# Side-chain recognition in a minibinder for an immunity protein 30 domain

The target is an Immunity protein 30 domain-containing protein from Paenibacillaceae.

Target sequence: MSFEQQINTLYQMRFLNNEGDDIDVFTSLLNELAYNGGNEVIKDLCTIFEDDIEEPSAADDIIETIFYIANRNGLDQGIYVLAQGIVNMLPQAKGWAKTLLKTLLNGEKLISPFTDALKKVDNETKQVITNILIDIKKGPSKNNETIDKILDQAI

Starting binder: MKKRPPIFFTRRRRFRNDPDYAELLIPILQTREDRVEEDGDDDERRAAASILEMLRAYIARNS

Structure prediction before any mutation:
């Protein structure tokens, strides 16, 4: 099965709520992509997130797969591709976009690559990510100082 | 309540012999624990916390 076919299959079952959808197949395909995919598949993985997914633990598998690929293929480049992919998560996966950004904010080794990525992405992507970071600050936030520092450096 | 398939993290081989990736799993699992706590899903919170504890022990042994 090609990477394109694997992504297509994941996308078709992205809600895990249709007859024939199978969480074990979903996670098996993610595992294949984790071991064999390059950083370029991270954008495709971003499109598979759905806030309305029936089994949220499968979305956690997507998150782990993204960071596994990035670590294996070049963390700085992988985080840049992830930042670019955030735009494609809106509006259907805003909750998961917040989760990905919170993951970056919680990662001591992820702050610098994320800041650098935010400097490099286009203005639409900068604005989208900035708006989500501001939304994170409005909630029960552990990350306000970190968000402010990142925005000062990258915007 | 049905028993769920093993959580994706039980594919434990991803961090074996890769301390850099194991360190990346910390923020992933912390963020997951916070999210499921907000949702009130106590079984998932305990599962995430248990995996996080094992991961921290692994990192400490390999630091």
């Amino acid at each position: 099965m090609s990477f394109e076919q694997q992504i297509n299959t994941l996308y078709q079952m992205r809600f895990l709520n249709n007859e024939g959808d199978d969480i074990d197949v979903f996670t098996s395909l993610l595992n294949e992509l984790a071991y064999n995919g390059g950083n370029e598949v991270i954008k495709d993985l971003c499109t598979i997130f759905e806030d309305d997914i029936e089994e949220p633990s499968a979305a956690d598998d997507i998150i782990e797969t993204i960071f596994y690929i990035a670590n294996r293929n070049g963390l700085d480049q992988g985080i840049y591709v992830l930042a670019q992919g955030i735009v494609n998560m809106l509006p259907q996966a805003k909750g998961w976009a917040k989760t990905l950004l919170k993951t970056l904010l919680n990662g001591e080794k992820l702050i610098s690559p994320f800041t650098d990525a935010l400097k490099k992405v286009d203005n639409e992507t900068k604005q989208v990510i900035t708006n989500i970071l501001i939304d994170i600050k409005k909630g029960p936030s552990k990350n306000n100082e970190t968000i402010d520092k990142i925005l000062d450096q990258a915007i | 309540m049905k028993k769920r398939p093993p959580i994706f993290f039980t594919r434990r081989r991803r961090f074996r012999n890769d301390p850099d990736y194991a360190e990346l799993l910390i923020p992933i699992l912390q963020t997951r624990e916070d999210r499921v706590e907000e949702d009130g899903d106590d079984d998932e919170r305990r599962a995430a916390a248990s995996i996080l504890e094992m991961l921290r022990a692994y990192i400490a042994r390999n630091s």

All structures and binding outcomes here are computed predictions, not measurements.

## 1. F9K/D18N/P27L/R35L

The binder's Phe9 grazes the target, and its Asp18 hydrogen-bonds to target Asn71. Binder Pro27 rests on target Thr103, Asn106 and Gly107, while binder Arg35 forms a salt bridge with target Asp60 and lies against Trp96.

This mutant shows a predicted loss of affinity. Leu27 reaches target Gly107 and Leu110, and Leu35 moves to target Thr99 and Lys102. The lost salt bridge and Asp18 hydrogen bond are plausible costs, though neither is isolated. As with any mutant that fails to improve, the edits are dropped.

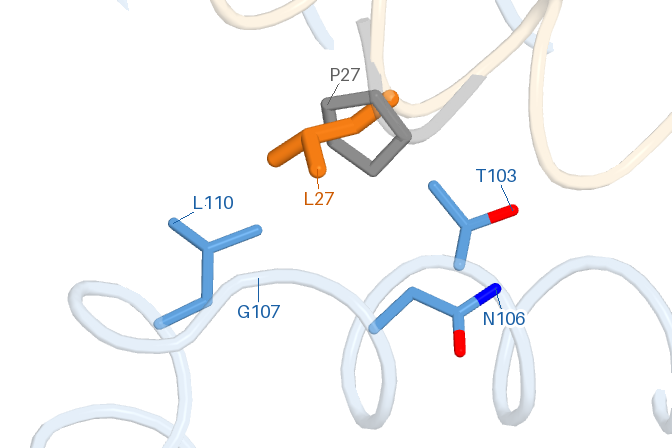
P27L beside target Thr103, Asn106, Gly107 and Leu110, with the old side chain gray, the new one orange and target residues blue. These views use one predicted model apiece and draw its polar contacts as dashes; a bond that most other predictions lack is treated as absent in the text.

## 2. F8L/Y21F/P27A/R32L

Besides Pro27, these edits replace binder Phe8, which has no stable contact, and Arg32, which pairs with target Asp60. Binder Tyr21 hydrogen-bonds to target Glu64 and packs against Phe67, Tyr68 and Asn71.

The predicted binding outlook is neutral. Phe21 keeps the ring's packing, suggesting that the hydroxyl is dispensable. Leu32 loses the salt bridge, but the binder shifts and its Phe15 gains target Ala34, Tyr35 and Glu64, perhaps compensating.

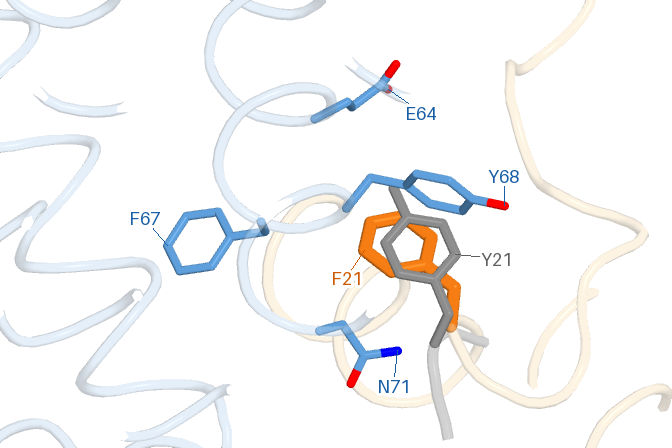
Y21F with target Glu64, Phe67, Tyr68 and Asn71.

## 3. Y21N

This edit removes the binder's ring from target Phe67, Tyr68 and Asn71.

With Y21N built in, the target is expected to find the binder a looser partner. Asn21 retains only target Tyr68, and the binder shifts. A small amide probably cannot cover the surface that tyrosine or phenylalanine covers.

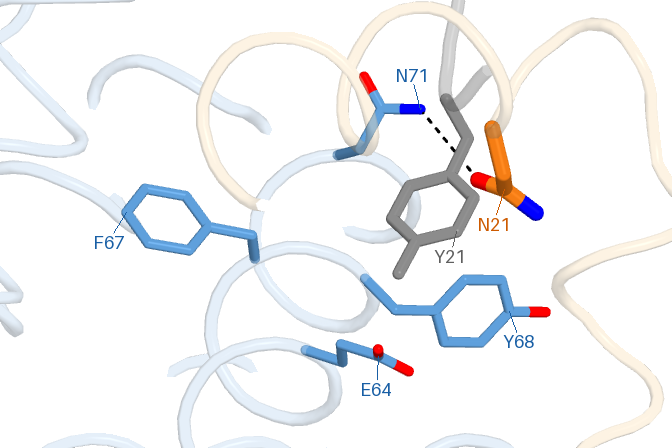
Y21N with target Glu64, Phe67, Tyr68 and Asn71.

## 4. F8I/Y21W/L24F/I28T

Alongside Phe8 and Tyr21, the binder changes at Leu24, which touches target Asn71 and Leu110, and Ile28, which sits against target Ile63, Phe67 and Thr103.

I'd call this mutant a heavy loser for predicted binding. Phe24 adds target Leu75, but Trp21 keeps only Tyr68 and Thr28 touches only Ile63 and Glu64. Both leave target Phe67, so disrupted hydrophobic packing is a likely cause.

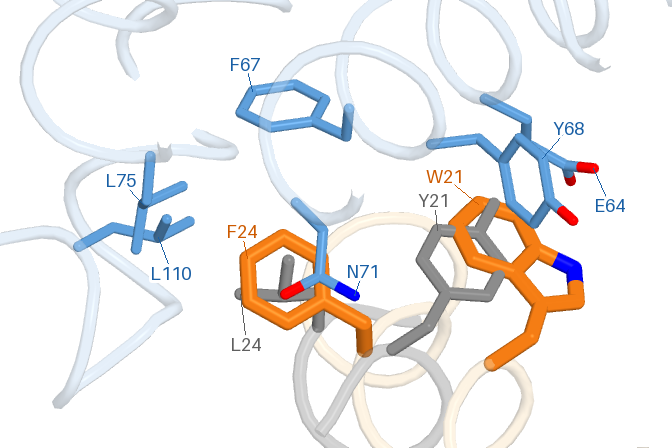
Y21W/L24F with target Glu64, Phe67, Tyr68, Asn71, Leu75 and Leu110.

## 5. R32M

Binder Arg32, in the first helix, both lies against target Asp60 and forms a salt bridge with it.

Probably, by the prediction, R32M leaves the binder holding the target less tightly. Met32 only brushes that aspartate. Methionine offers length without charge, which seems a poor match for an acidic neighbor.

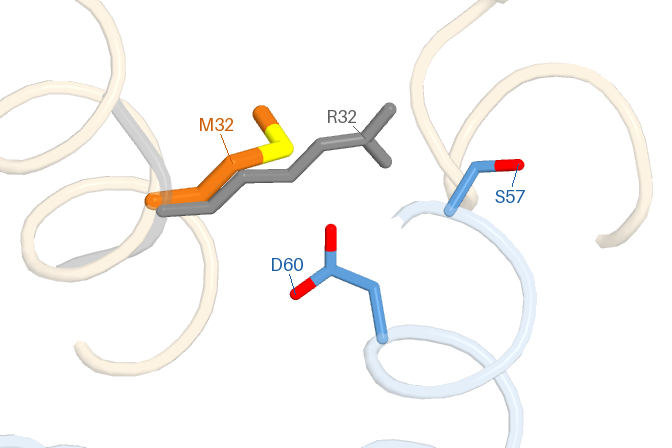
R32M with target Ser57 and Asp60.

## 6. R14Y/Y21M/T31K/R35M

Binder Arg14 engages target Glu64, Thr65 and Tyr68. Binder Thr31 packs against target Thr99 and Lys102 and hydrogen-bonds to Asn106. Tyr21 loses its ring and Arg35 its charge.

The result is a large predicted affinity loss. No reliable bound arrangement emerges, so new contacts cannot be read. Altering several attachment points together may leave too little to position the binder.

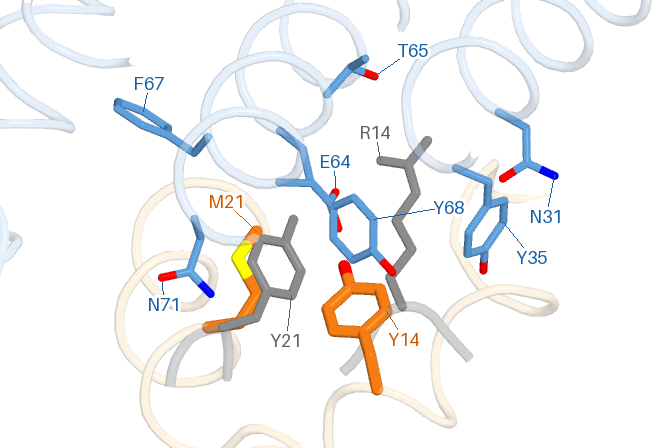
Y21M/R14Y with target Asn31, Tyr35, Glu64, Thr65, Phe67, Tyr68 and Asn71.

## 7. E38Y

Binder Glu38, in the first helix, makes only glancing contact with target Pro140.

The computed outlook is for similar binding. Although the binder shifts, Tyr38 finds no lasting partner, suggesting that this position lies outside the useful interface.

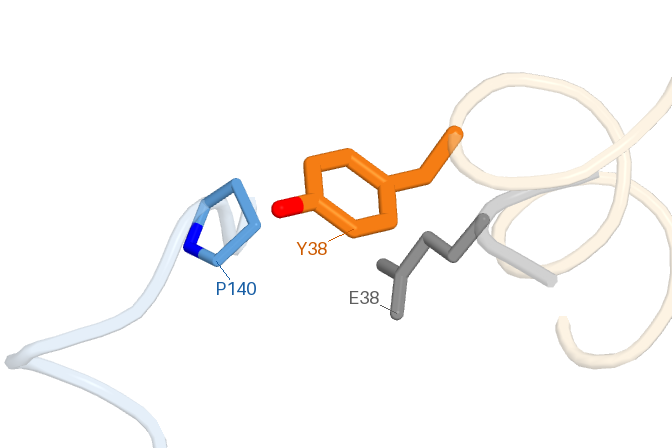
E38Y with target Pro140.

## 8. L52V

Binder Leu52 belongs to the second helix and has no stable contact with the target.

Given L52V, the target is predicted to find the binder a tighter partner, and this becomes the best design so far. Val52 makes no lasting contact either, but in the binder's loop Arg4 and Phe8 gain target Thr27, and Ile7 gains target Glu64. The effect is presumably indirect, and the contacts do not reveal how it arises.

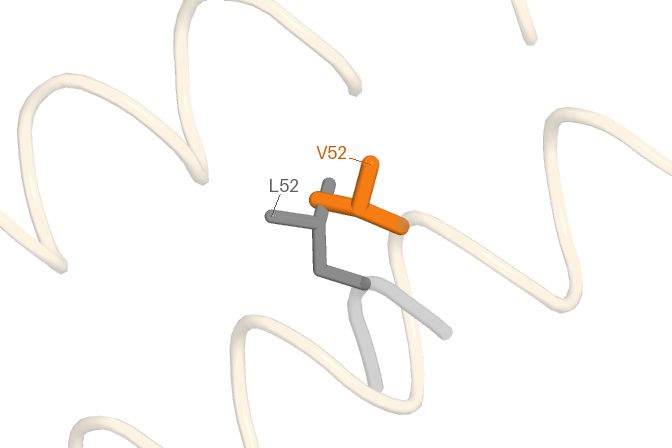
L52V, with no target residue close enough to draw.

## 9. R32L

In the best design so far, binder Arg32 forms salt bridges with both target Asp60 and Glu64.

I'd call R32L a loser for modelled binding. Leu32 still touches target Asp60, but both bridges disappear, as do contacts from binder Ile7 and Phe8. As with methionine, the missing charge is the likely cost; the other edits in mutant 2 may have masked it.

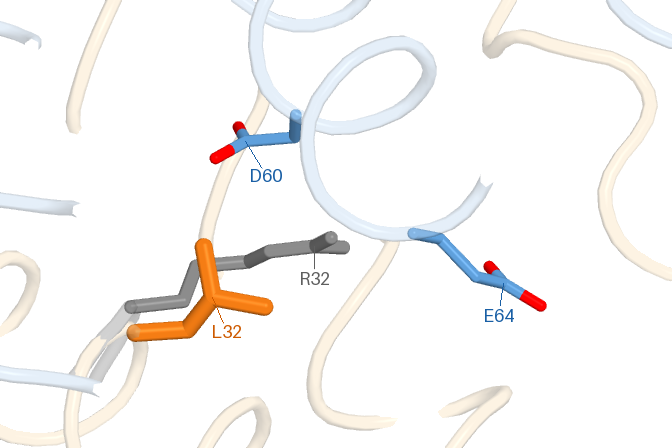
R32L with target Asp60 and Glu64.

## 10. I7R/L24I/L29H/R45A

Binder Ile7 rests on target Glu64, and binder Leu24 on target Asn71 and Leu110. The binder's Leu29 and Arg45 have no regular partners.

These edits are expected to leave the binder gripping more tightly, and all four pass into the best design so far. Arg7 forms salt bridges with target Asp61 and Glu64 and hydrogen-bonds to the Ser57 backbone. Ile24 adds target Phe67 and Leu75, His29 hydrogen-bonds to target Glu64, and Ala45 stays out of contact. Better charge matching and broader packing may both contribute, outweighing the loss of binder Arg32's bridge to target Asp60.

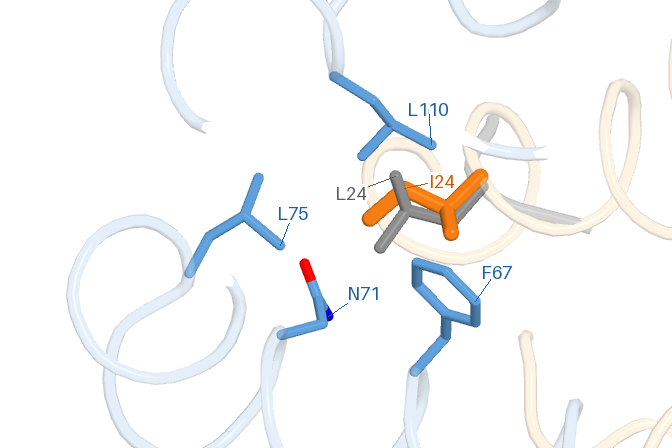
L24I with target Phe67, Asn71, Leu75 and Leu110.

## 11. R7Y/D20M/T31N/R35G

Binder Arg7 and Arg35 pair with target acids, and binder Asp20 with target Lys109. Binder Thr31 meets target Thr99, Lys102 and Asn106.

Predicted affinity falls sharply. Tyr7 and Gly35 lose hold of the target, Met20 only skims it, and the binder shifts. Asn31 adds hydrogen bonds to target Thr103 and the Thr99 backbone, apparently too little to offset the lost charge pairs. Glycine may also weaken the helix.

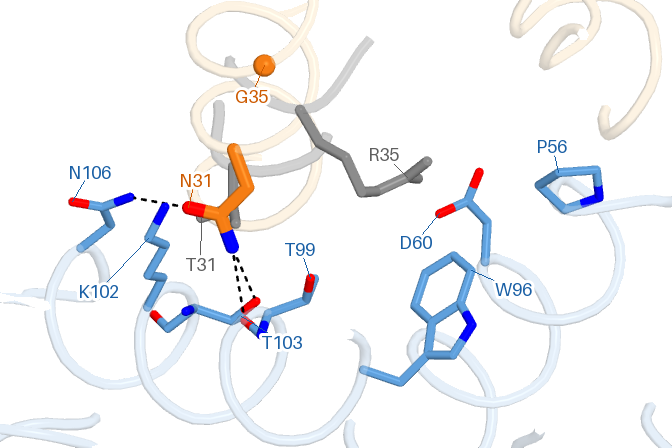
T31N/R35G with target Pro56, Asp60, Trp96, Thr99, Lys102, Thr103 and Asn106.

## 12. P5M/R7K/T10H/E23W

In the binder's loop, Pro5 is free of the target, Thr10 grazes target Glu64, and Arg7 bridges to Asp61 and Glu64. Binder Glu23 pairs with target Lys109.

The modelled binding outlook is neutral. In a shifted arrangement, Lys7 finds another target acid, Glu55, while Trp23 lies against target Leu75, Lys109 and Leu110. A retained positive charge and new packing plausibly replace what is lost.

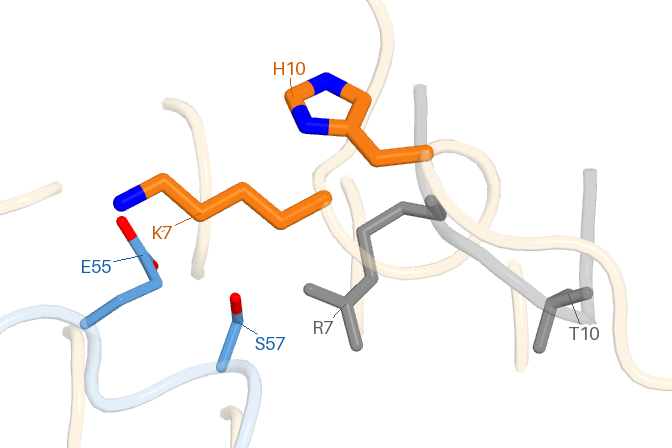
R7K/T10H with target Glu55 and Ser57, the old binder laid onto the new pose.

## 13. F8W/F9Y/E23K/I24V

Binder Phe8 now covers target Thr27, Asn31 and Asp61, and binder Phe9 covers target Ala34, Glu64, Thr65 and Tyr68. Binder Glu23 pairs with target Lys109, near the patch held by Ile24.

With these edits, the target is expected to find an essentially unchanged partner. Both new rings largely disengage and Lys23 loses the salt bridge, but Val24 keeps target Phe67 and Leu110. New bridges from binder Arg11 to target Asp61 and Glu64 may compensate.

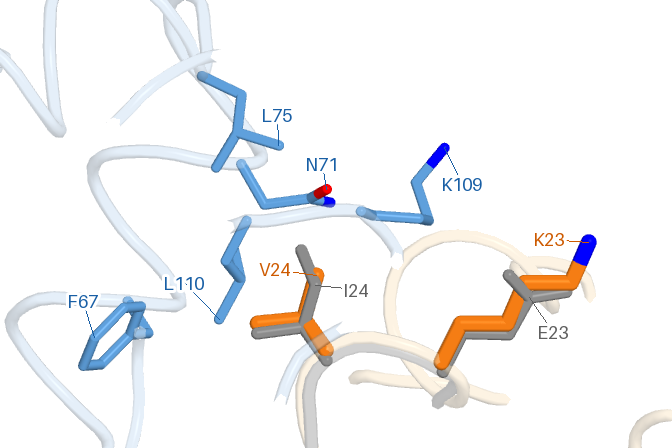
I24V/E23K with target Phe67, Asn71, Leu75, Lys109 and Leu110.

## 14. F8Y/R14E/Y21F/P27A

Beside Phe8 in the loop, binder Arg14 now hydrogen-bonds to target Asn31 and Tyr35. Binder Tyr21 touches target Glu64, Tyr68 and Asn71, and binder Pro27 touches target Asn106 and Gly107.

I'd call this mutant neutral for predicted binding. Tyr8 keeps target Asp61, Glu14 moves to Tyr68, Phe21 keeps Tyr68 and Asn71, and Ala27 keeps Asn106. Again, a plain ring at 21 and a small residue at 27 appear sufficient.

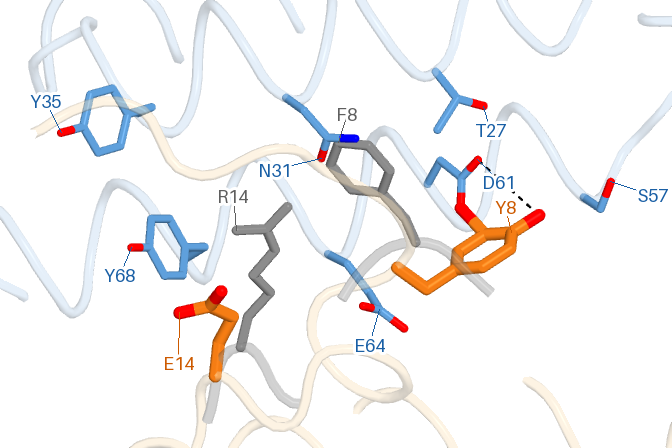
F8Y/R14E with target Thr27, Asn31, Tyr35, Ser57, Asp61, Glu64 and Tyr68.

## 15. P5S/F9T/P27L/R35K

Binder Pro5 has no partner, whereas Phe9 spreads across the target from Ala34 to Tyr68. Binder Pro27 faces target Asn106 and Gly107, and binder Arg35 holds target Asp60 and Trp96.

By the prediction, the binder probably holds less tightly. Thr9 disengages, Leu27 adds target Leu110, and Lys35 keeps target Trp96 but misses Asp60. Lysine may lack arginine's reach, although mutant 1 also alters positions 9, 27 and 35 together, so their effects remain entangled.

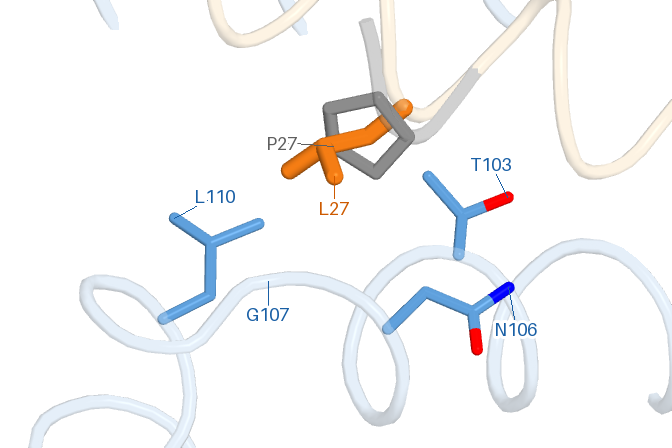
P27L with target Thr103, Asn106, Gly107 and Leu110.

## 16. F8S

The binder's Phe8 ring lies on target Thr27, Asn31 and Asp61.

F8S gives predicted affinity parity, even though Ser8 keeps none of those contacts. A ring resting on such polar surface apparently contributes little.

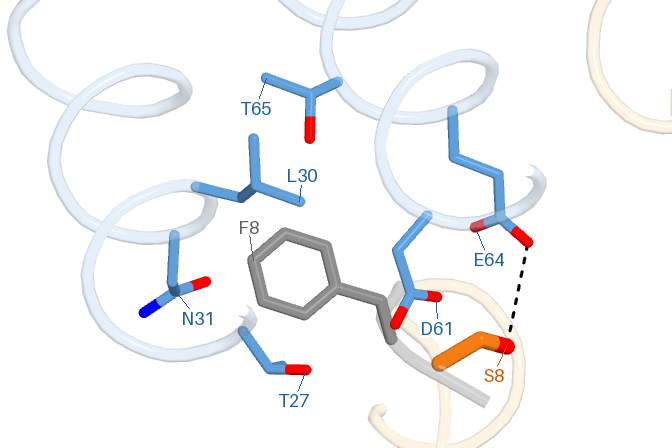
F8S with target Thr27, Leu30, Asn31, Asp61, Glu64 and Thr65.

## 17. R14E

This edit reverses the charge of binder Arg14, which hydrogen-bonds to target Asn31 and Tyr35.

The predicted outlook is for little change in binding. Glu14 only brushes target Tyr35 and Tyr68, while binder Arg7 gains a bridge to target Asp24. Together with mutant 14, this suggests that Arg14's hydrogen bonds are expendable.

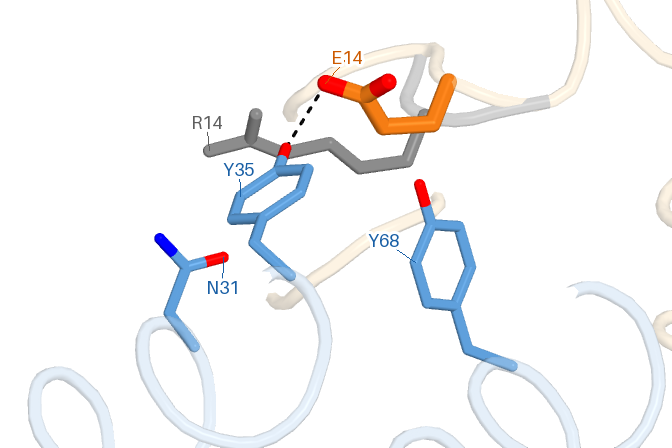
R14E with target Asn31, Tyr35 and Tyr68.

## 18. Q30K

Binder Gln30, in the first helix, makes marginal contact with target Asn106.

Given Q30K, the target is predicted to hold the binder about as before. Lys30 settles on no partner, consistent with a position facing mostly solvent.

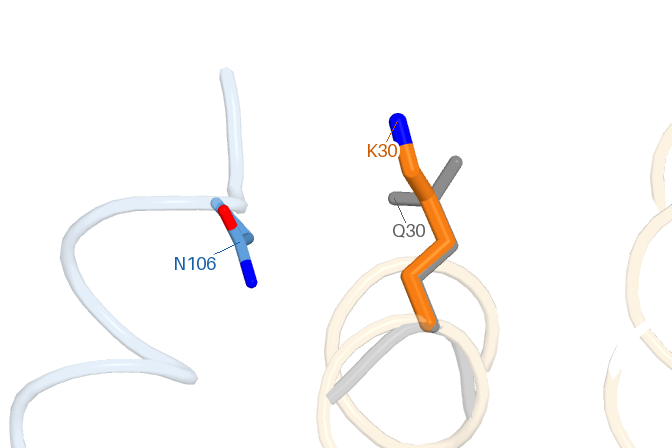
Q30K with target Asn106.

## 19. R7A/F8Y/R14T/L25Y

Binder Arg7 holds target Ser57, Asp61 and Glu64, while Phe8 and Arg14 both touch target Asn31. Binder Leu25 rests against target Glu64.

I'd call this mutant a loser for computed binding. Ala7, Tyr8 and Thr14 all disengage, and Tyr25 moves to target Tyr68 as the binder shifts. Since positions 8 and 14 tolerate other edits, suspicion falls on the lost charge at 7 or the added bulk at 25.

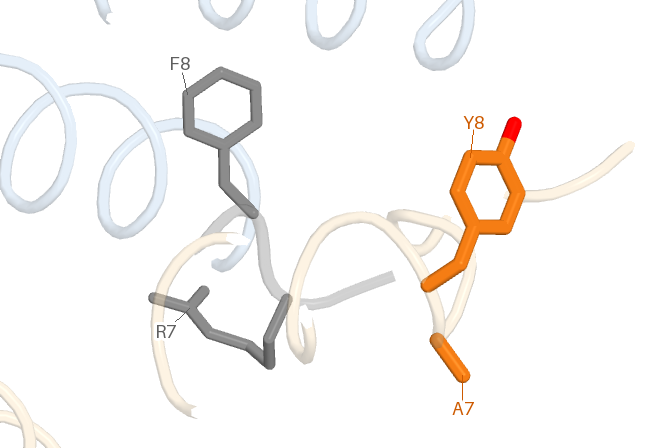
F8Y/R7A, the old binder laid onto the new pose, with no target residue close enough to draw.

## What the target wants from a binder

The best design overall is mutant 10, carrying I7R/L24I/L29H/R45A/L52V. It is predicted to bind far better than the starting binder, with a confidently modelled interface.

Final binder: MKKRPPRFFTRRRRFRNDPDYAEILIPIHQTREDRVEEDGDDDEARAAASIVEMLRAYIARNS

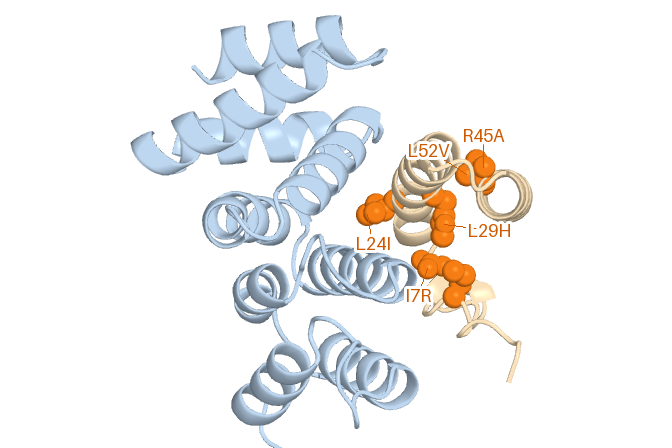
The final complex, with the target pale blue, the binder pale orange and side chains that differ from the start as orange spheres.

The predictions favor a first helix that covers the target's Ile63, Phe67, Tyr68, Leu75 and Leu110. That calls for tyrosine or phenylalanine at binder position 21, a branched aliphatic residue at 24 and isoleucine at 28. Proline or alanine suits 27, and Thr31 is best retained against target Thr99, Lys102 and Asn106.

They also favor positive charge facing target Asp60, Asp61 and Glu64: arginine or lysine at binder position 7, and arginine at 32 and 35. His29 adds a hydrogen bond there. Valine at 52 helps from outside the interface, while binder positions 8, 14, 30 and 38 tolerate the single edits tried.

The clearest things to avoid are asparagine at 21 and an uncharged side chain at 32, each predicted to weaken binding on its own. Removing the charge at 7, replacing Arg35 or Thr31, placing leucine at 27 and making 28 polar all accompany predicted losses too, but only in combination with other edits.